# Mutations at a nanobody interface with Litorilituus acylphosphatase

Target, acylphosphatase from Litorilituus: MTTKQIKAIVSGKVQRVWFRANTQKKAIELGLTGQAINLANGNVEVIACGEQADIEQLIAWLHIGSEKAVVDKVEVEELESVATFTDFTTG

Starting nanobody, numbered sequentially along the chain: EVQLQASGGGLVQAGGSLRLSCAASGSTLSNYLVAWYRQSPGKERELVAKSILQFINYADSVKGRFTISNDAAKNTVDLQMNSLKPEDTAVYYCNARPLEDLLRGNYDDGVWGQGTQVTVSS

Predicted starting complex, target first:
Amino acid sequence: MTTKQIKAIVSGKVQRVWFRANTQKKAIELGLTGQAINLANGNVEVIACGEQADIEQLIAWLHIGSEKAVVDKVEVEELESVATFTDFTTG
Amino acid sequence: EVQLQASGGGLVQAGGSLRLSCAASGSTLSNYLVAWYRQSPGKERELVAKSILQFINYADSVKGRFTISNDAAKNTVDLQMNSLKPEDTAVYYCNARPLEDLLRGNYDDGVWGQGTQVTVSS
């Protein structure tokens, strides 16, 4: 099994709409670790670690977002080094 | 390359219903992010509904009234519009972006179909 790590930058109306909390919930359902962090510019940074297929599901979901979110863009980058995460947190 | 055609528009009285279809040719829509947008004169195009895989989201203005669904047999993504209001009057467009491109960080606008006019009279 190959563990992958990605960073996604999510833009749109994605702060103050429960986006990070819903990202955390979805990631936990998929068995992914990592984090979802509000950025000062209004974007959300998502780091997710786990199986490729589960990461693909999360990326697909990020384009939909929480009920009140309006997701304009999801920019994805695969990370070459794997930071260690034991859970999925918000910040 | 996928090509899209939106259809099903027309004139309907307030409170009525219409079903729009976004038909695809050249590829199946099963692994696409498919979105319905609408545009009224003098306004920017706005998102109505979008779906990918089992995930769906709606604009607040249509939630509870509109339903997006995938019809694999017809290779369409449909928008059932109920309880229509004059404010729903617009040209409706569908857009599709393949999941594979989204996973690679490809940020193309995807493919747009021609619009279909929906007019809701009071």
């Amino acid at each position: 099994m190959t563990t992958k790590q990605i960073k996604a930058i999510v833009s749109g109306k994605v702060q103050r709409v429960w986006f990070r909390a819903n990202t955390q919930k979805k990631a936990i359902e998929l068995g992914l670790t990592g984090q979802a962090i509000n950025l000062a510019n209004g974007n959300v940074e998502v780091i997710a670690c786990g199986e490729q297929a589960d990461i693909e599901q999360l990326i697909a979901w990020l384009h939909i977002g929480s009920e009140k979110a309006v997701v304009d863009k999801v920019e994805v980058e695969e990370l070459e080094s794997v930071a260690t995460f034991t859970d999925f947190t918000t910040g | 390359e996928v090509q899209l055609q939106a259809s099903g528009g027309g004139l309907v009285q307030a409170g009525g219903s219409l079903r729009l279809s976004c038909a695809a040719s050249g590829s199946t829509l099963s692994n696409y992010l498919v979105a319905w947008y609408r545009q009224s004169p003098g306004k920017e195009r706005e998102l109505v509904a979008k779906s990918i895989l089992q995930f769906i989201n709606y604009a607040d203005s249509v939630k509870g009234r509109f339903t997006i669904s995938n019809d694999a047999a017809k290779n369409t993504v449909d928008l059932q519009m109920n309880s229509l209001k004059p404010e729903d009057t617009a040209v409706y467009y569908c857009n599709a972006r393949p999941l594979e491109d989204l996973l690679r960080g490809n940020y193309d606008d995807g493919v747009w179909g021609q619009g279909t006019q929906v007019t809701v009279s009071s």

All structures and effects on binding described here come from computation, not from experiment.

## CDR2 and its neighbouring loops

Step 1 introduces F55W and Y58M into CDR2, and predicted affinity is higher. Phe55 lies against target Ala60, Trp61 and Ile64; Trp55 keeps these partners and also reaches Lys26 and Gln57. Position 58 makes no stable contact before or after, so the broader indole ring is the likelier cause, though it is not tested alone. This variant becomes the template.

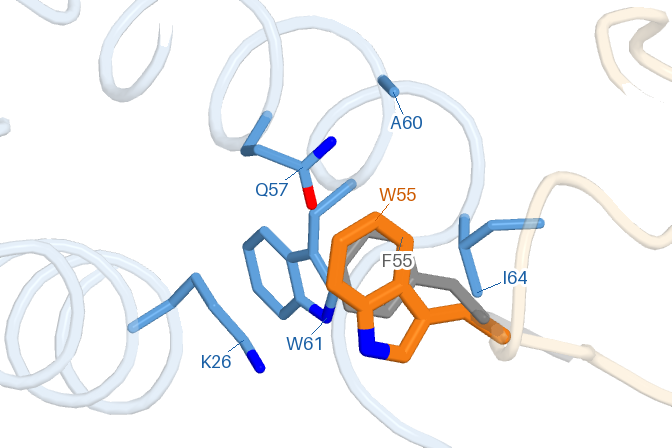
F55W, with the old side chain in gray, the new one in orange, and target Lys26, Gln57, Ala60, Trp61 and Ile64 in blue. Throughout, dashed lines are the polar contacts of just the one model drawn; a bond that most other predictions lack is treated as absent in the text.

Step 2, W55Y with R97Q, is predicted to weaken binding. Tyr55 meets the same target residues as tryptophan, now hydrogen bonding to Gln57, while position 97 in CDR3 loses a marginal contact with target His63. The polar bond may be a poor trade for ring surface. The template is unchanged.

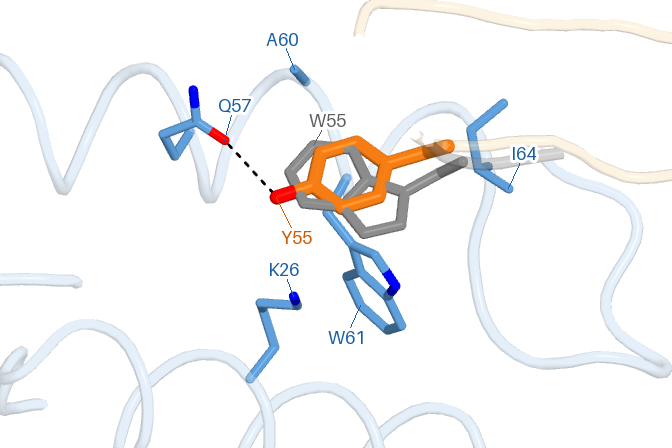
W55Y beside target Lys26, Gln57, Ala60, Trp61 and Ile64.

In step 3, K50P and I52R give far lower predicted affinity. The template's Lys50 hydrogen bonds to the backbone of target His63 and Val71, and its Ile52 rests on target Ala60 and Ile64. The variant cannot be placed reliably. Proline cannot donate those bonds and arginine brings charge to a nonpolar patch, so either could be responsible.

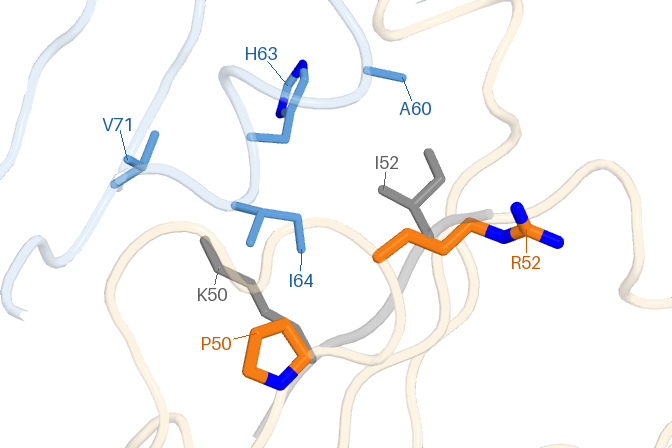
I52R and K50P overlaid on the earlier pose, with target Ala60, His63, Ile64 and Val71.

Step 4 pairs M58Y with Y107S and leaves predicted affinity about the same. Ser107 gives up the tyrosine's contacts with Lys73 and Glu75 on a target strand, and position 58 still has no steady partner. The ring at 107 therefore appears dispensable. With no gain, the template stays.

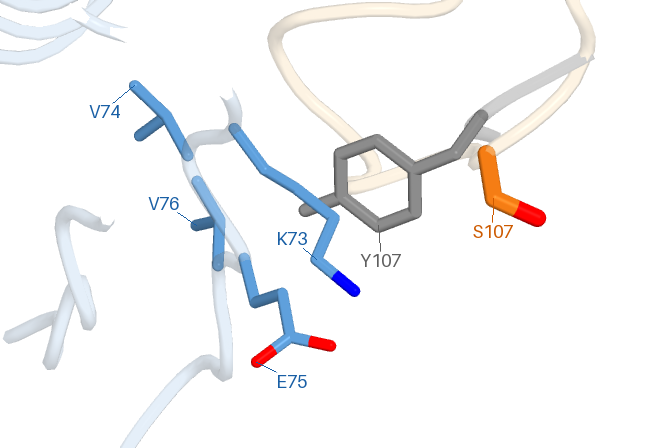
Y107S next to target Lys73, Val74, Glu75 and Val76.

With K50I and N57Y, the step 5 variant is predicted to bind far worse. Both new side chains touch target Ile64, but the hydrogen bonds from Lys50 disappear, as do those from Asn57 to the backbone of target Ile64 and Ser66. Binder Trp55 also loses Ile64. Nonpolar contact seems unable to replace bonds that position CDR2 at the end of the target helix.

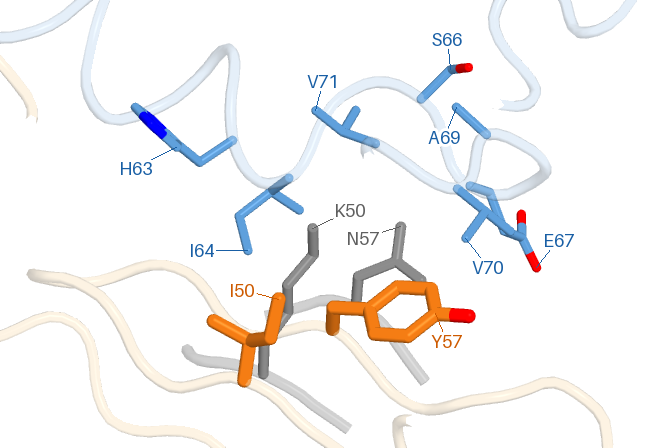
N57Y and K50I near target His63, Ile64, Ser66 and Val71.

Step 6 makes I52L and N57L, and predicted affinity is lower. Leu52 covers target Ala60 and Ile64 as isoleucine does. Leu57 leans on target Glu67, but has no amide to bond with the backbone of Ile64 and Ser66, which is the more plausible source of the loss.

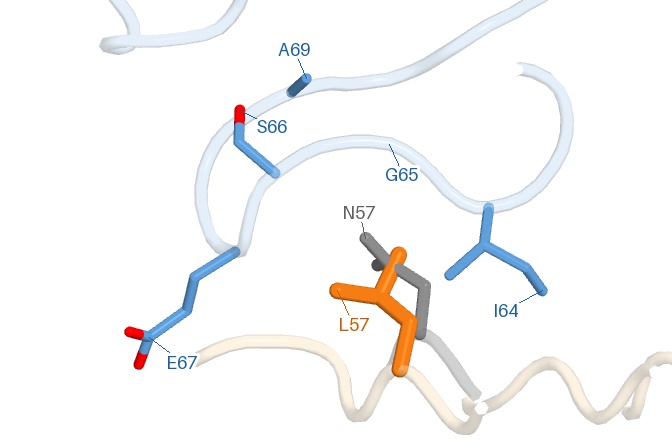
N57L beside target Ile64, Gly65, Ser66, Glu67 and Ala69.

## The helix face and the adjoining strand

Step 7 combines L33V in CDR1 with Y107W in CDR3 and is predicted to weaken binding greatly. In the template, Leu33 contacts target His63, and Tyr107 lies over target Lys73 and Glu75. No dependable pose emerges, so contacts cannot show whether the shorter valine or the bulkier tryptophan is at fault.

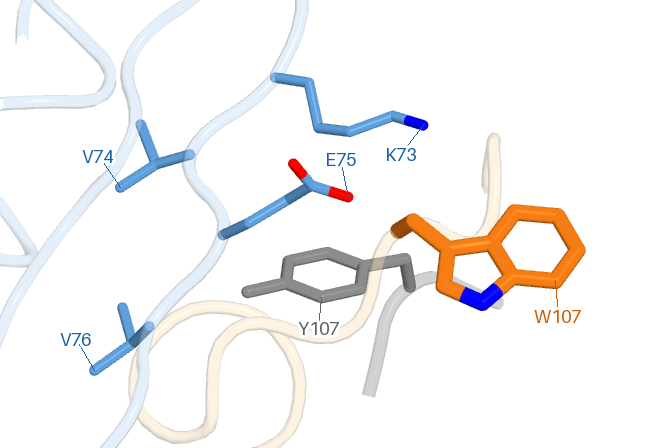
Y107W with target Lys73, Val74, Glu75 and Val76.

After L53R and L103Y in step 8, predicted affinity is much lower. Arg53 turns a glancing contact with target Gln57 into a hydrogen bond. Tyr103 retains the leucine's target partners, Glu56 and Ile59, and adds Ile6, Gln52 and Ile55. These gains do not explain the result, and they show that a wider footprint need not be favorable.

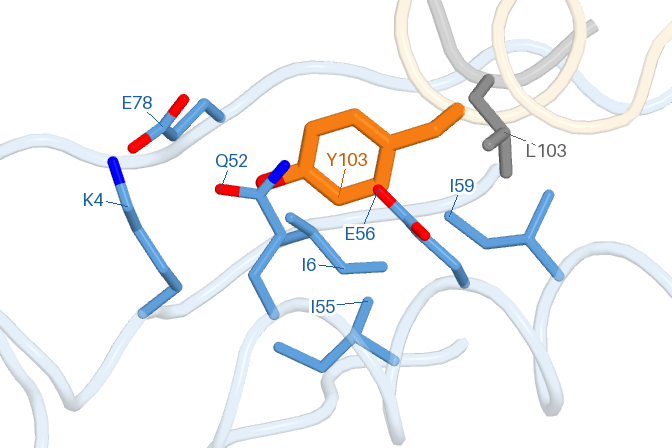
L103Y among target Ile6, Gln52, Ile55, Glu56 and Ile59.

Step 9 brings L53A and W55I, a pair predicted to weaken binding sharply. Leu53 only grazes target Gln57 and Ala60, whereas Trp55 spans the patch around target Trp61. The variant's placement is uncertain, but exchanging a flat ring for a small branched side chain is probably the costlier mutation.

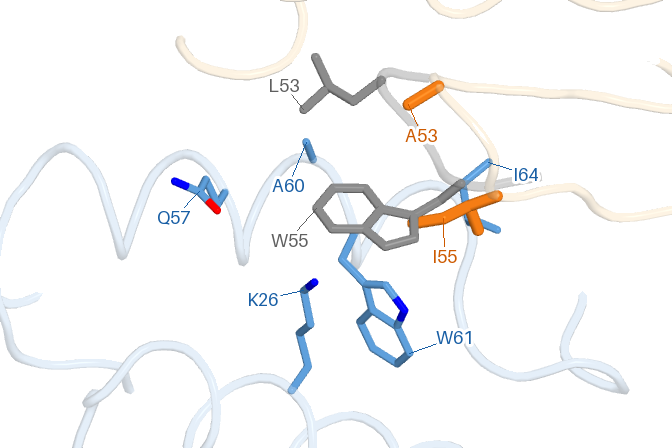
W55I and L53A near target Lys26, Gln57, Ala60, Trp61 and Ile64.

The step 10 variant, carrying K50V and L102Y, is predicted to bind far worse. Valine cannot reproduce the bonds from Lys50 to the target backbone, and tyrosine may crowd target His63, on which Leu102 sits. Without a reliable pose, both explanations remain conjecture.

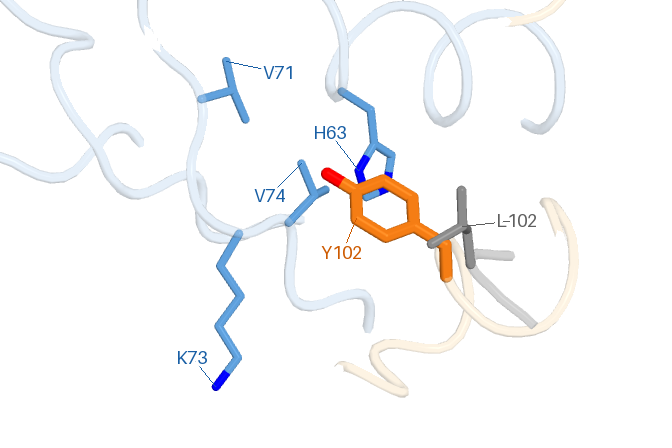
L102Y overlaid on the earlier pose, with target His63, Val71, Lys73 and Val74.

In step 11, N57S and L99K lower predicted affinity steeply. Ser57 touches target Ile64 but lacks the asparagine's backbone hydrogen bonds, perhaps because it is too short. Lys99 loses the leucine's contact with target Ala60. Polarity alone evidently does not preserve the bonds at position 57.

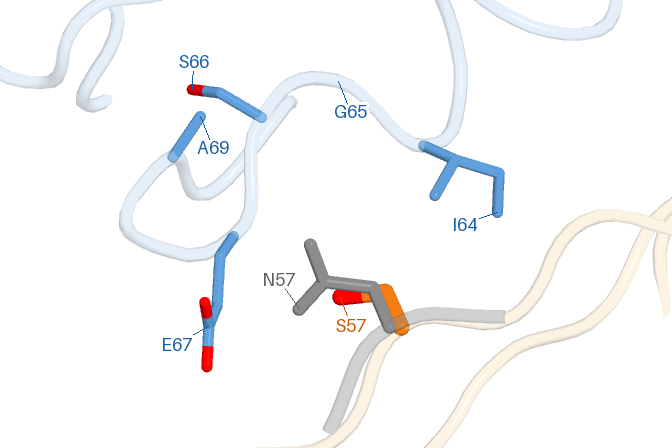
N57S beside target Ile64, Gly65, Ser66, Glu67 and Ala69.

Step 12 tests I52T with G105E, and predicted affinity is far lower. The smaller, polar Thr52 leaves target Ala60 and only brushes Ile64. Glu105 reaches target Glu77, where glycine merely skirts Val76, but binder Leu103 loses target Ile59 and binder Tyr107 loses its strand contacts. Poorer helix coverage and a disturbed CDR3 may both contribute.

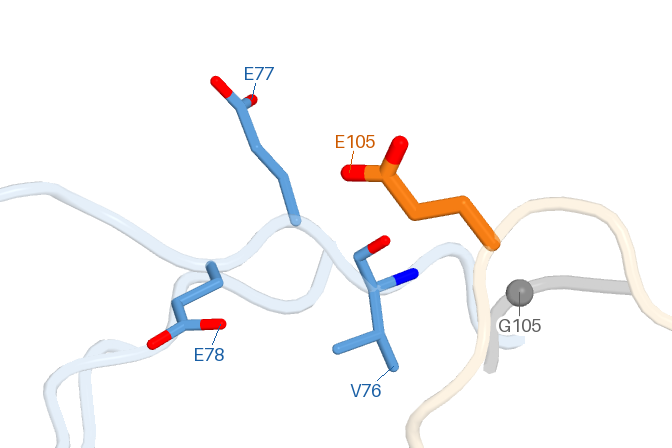
G105E next to target Val76, Glu77 and Glu78.

K50W and W55I, in step 13, are predicted to weaken binding severely. The mutations remove both the amine that bonds to target His63 and Val71 and the ring that lies against target Trp61. No trustworthy pose results, and the effects cannot be separated.

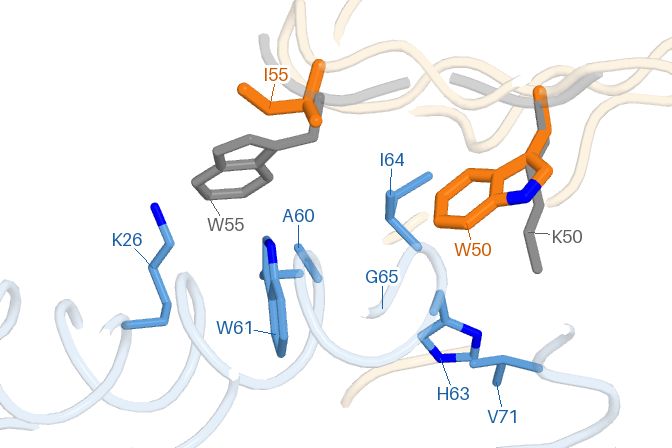
W55I and K50W overlaid on the earlier pose, with target Lys26, Trp61, His63, Ile64 and Val71.

## CDR3 and CDR2 across the site

Step 14 introduces L33M and L103A, and the variant is predicted to bind much worse. It also docks differently. Ala103 abandons target Glu56 and Ile59 for Ala60 and Trp61, with a backbone hydrogen bond to Lys26, while Met33 leaves target His63 for a faint contact with Glu56. One or both leucines may help set the binder's orientation.

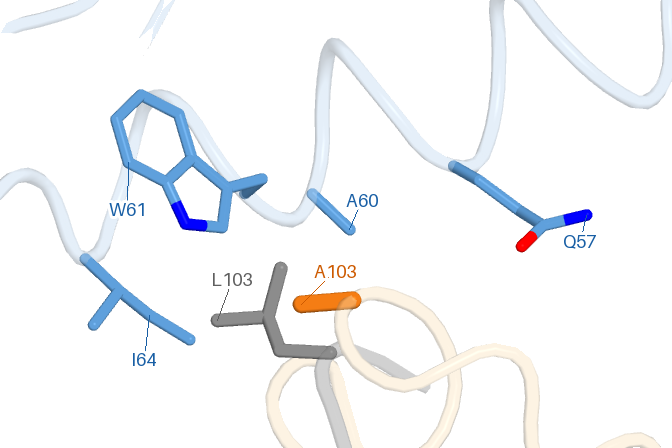
L103A, with the old binder overlaid on the new pose, near target Gln57, Ala60, Trp61 and Ile64.

For L102Y with Y107W in step 15, predicted affinity is far lower. Both mutations enlarge CDR3 side chains, one facing target His63 and the other target Lys73 and Glu75. Crowding is possible, but the variant has no reliable placement to confirm it.

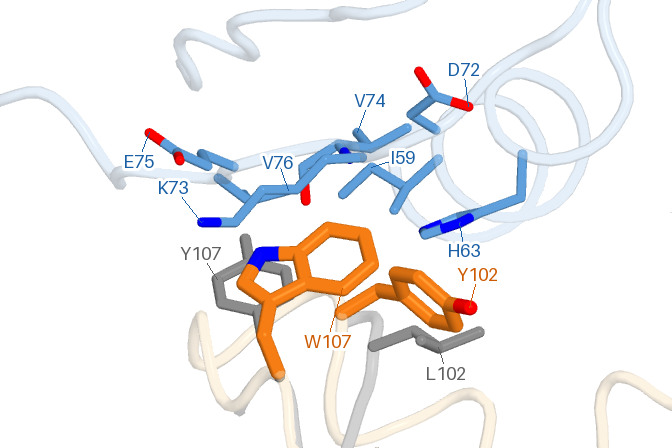
Y107W and L102Y overlaid on the earlier pose, with target His63, Lys73 and Glu75.

Step 16, I52L with Y107M, is predicted to strengthen binding. Leu52 keeps target Ala60 and Ile64, Met107 keeps target Lys73 and Glu75, and binder Leu33 loosens its contact with target His63. The contacts alone do not explain the gain; the different branching of leucine or the flexibility of methionine may give a closer fit. Both mutations enter the template.

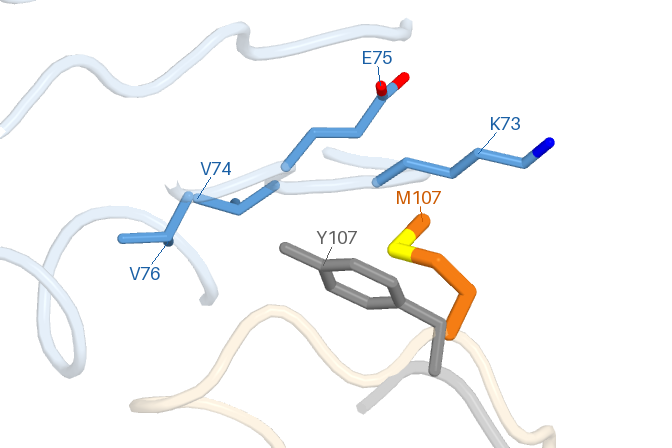
Y107M with target Lys73, Val74, Glu75 and Val76.

In step 17, W55F and M58Y restore the starting residues at these positions, and predicted affinity is lower. Phe55 touches target Lys26, Ala60, Trp61 and Ile64, just as Trp55 does in this template, and position 58 only skims target Glu67 either way. The result mirrors step 1 and suggests that the larger ring covers the same patch more fully. The template keeps Trp55 and Met58.

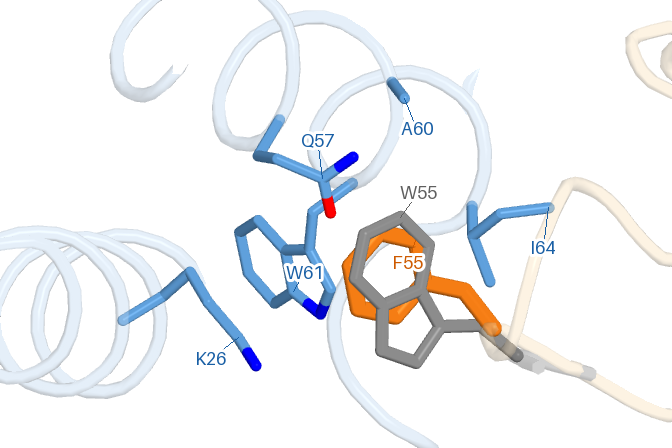
W55F beside target Lys26, Gln57, Ala60, Trp61 and Ile64.

Step 18 applies L33T and L103F, giving a variant predicted to bind far worse. In the template, Leu33 makes only slight contact with target His63 and Ile64, whereas Leu103 sits against target Glu56 and Ile59. The new pose is uncertain, but together with step 8 the result hints that an aromatic ring fits poorly at 103.

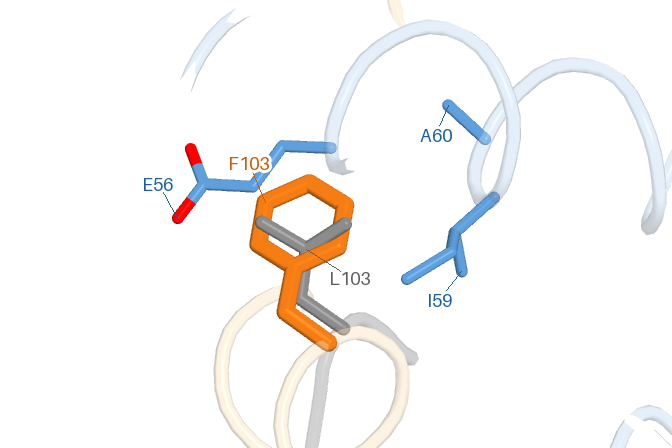
L103F near target Glu56, Ile59 and Ala60.

With W55L and L103G in step 19, predicted affinity is much lower. Leu55 retains only light contact with target Trp61 and Ile64, and Gly103 scarcely meets the helix. The salt bridges from binder Asp60 to target Lys68 and from binder Lys63 to target Glu67 break, although Asp60 finds target Lys13. Shrinking both side chains appears to unsettle the wider interface.

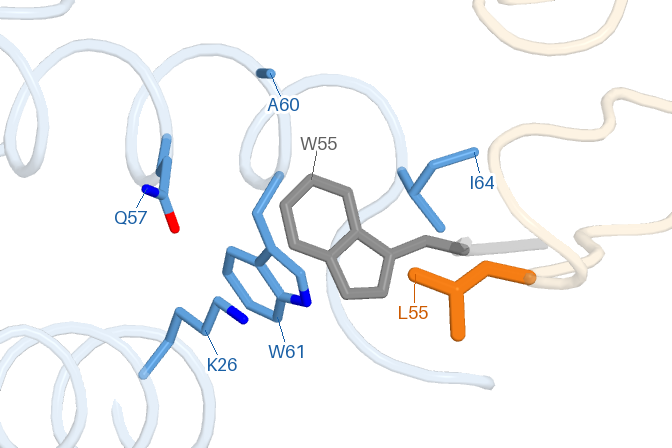
W55L beside target Lys26, Gln57, Ala60, Trp61 and Ile64.

## The whole interface

The best design is the template from step 16, which carries I52L, F55W, Y58M and Y107M. Its predicted affinity is far higher than that of the starting nanobody, and its interface is modelled with confidence.

Final sequence: EVQLQASGGGLVQAGGSLRLSCAASGSTLSNYLVAWYRQSPGKERELVAKSLLQWINMADSVKGRFTISNDAAKNTVDLQMNSLKPEDTAVYYCNARPLEDLLRGNMDDGVWGQGTQVTVSS

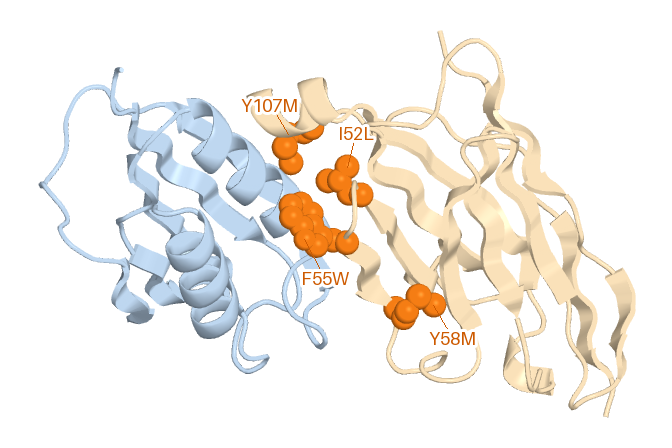
The final complex, with the target in pale blue, the binder in pale orange, and side chains that differ from the start as orange spheres.

Because the mutations come in pairs, preferences at single positions are inferences. The predictions favor nonpolar coverage of the target helix from Glu56 to Ile64: a broad tryptophan at binder position 55, leucine or isoleucine at 52, and leucines at 102 and 103. Around the helix end, they favor binder Lys50 and Asn57, which hydrogen bond to the target backbone. Framework Asp60 and Lys63, never mutated, complement the charges of target Lys68 and Glu67. Position 107, over the strand, seems more tolerant, with methionine in the best design.

The predictions argue against replacing Lys50 or Asn57, shrinking Trp55 or Leu103, placing polar or charged residues at 52, and adding aromatic rings at 102 or 103 or tryptophan at 107. They favor well-fitted nonpolar side chains and intact backbone hydrogen bonds over simply touching more of the target.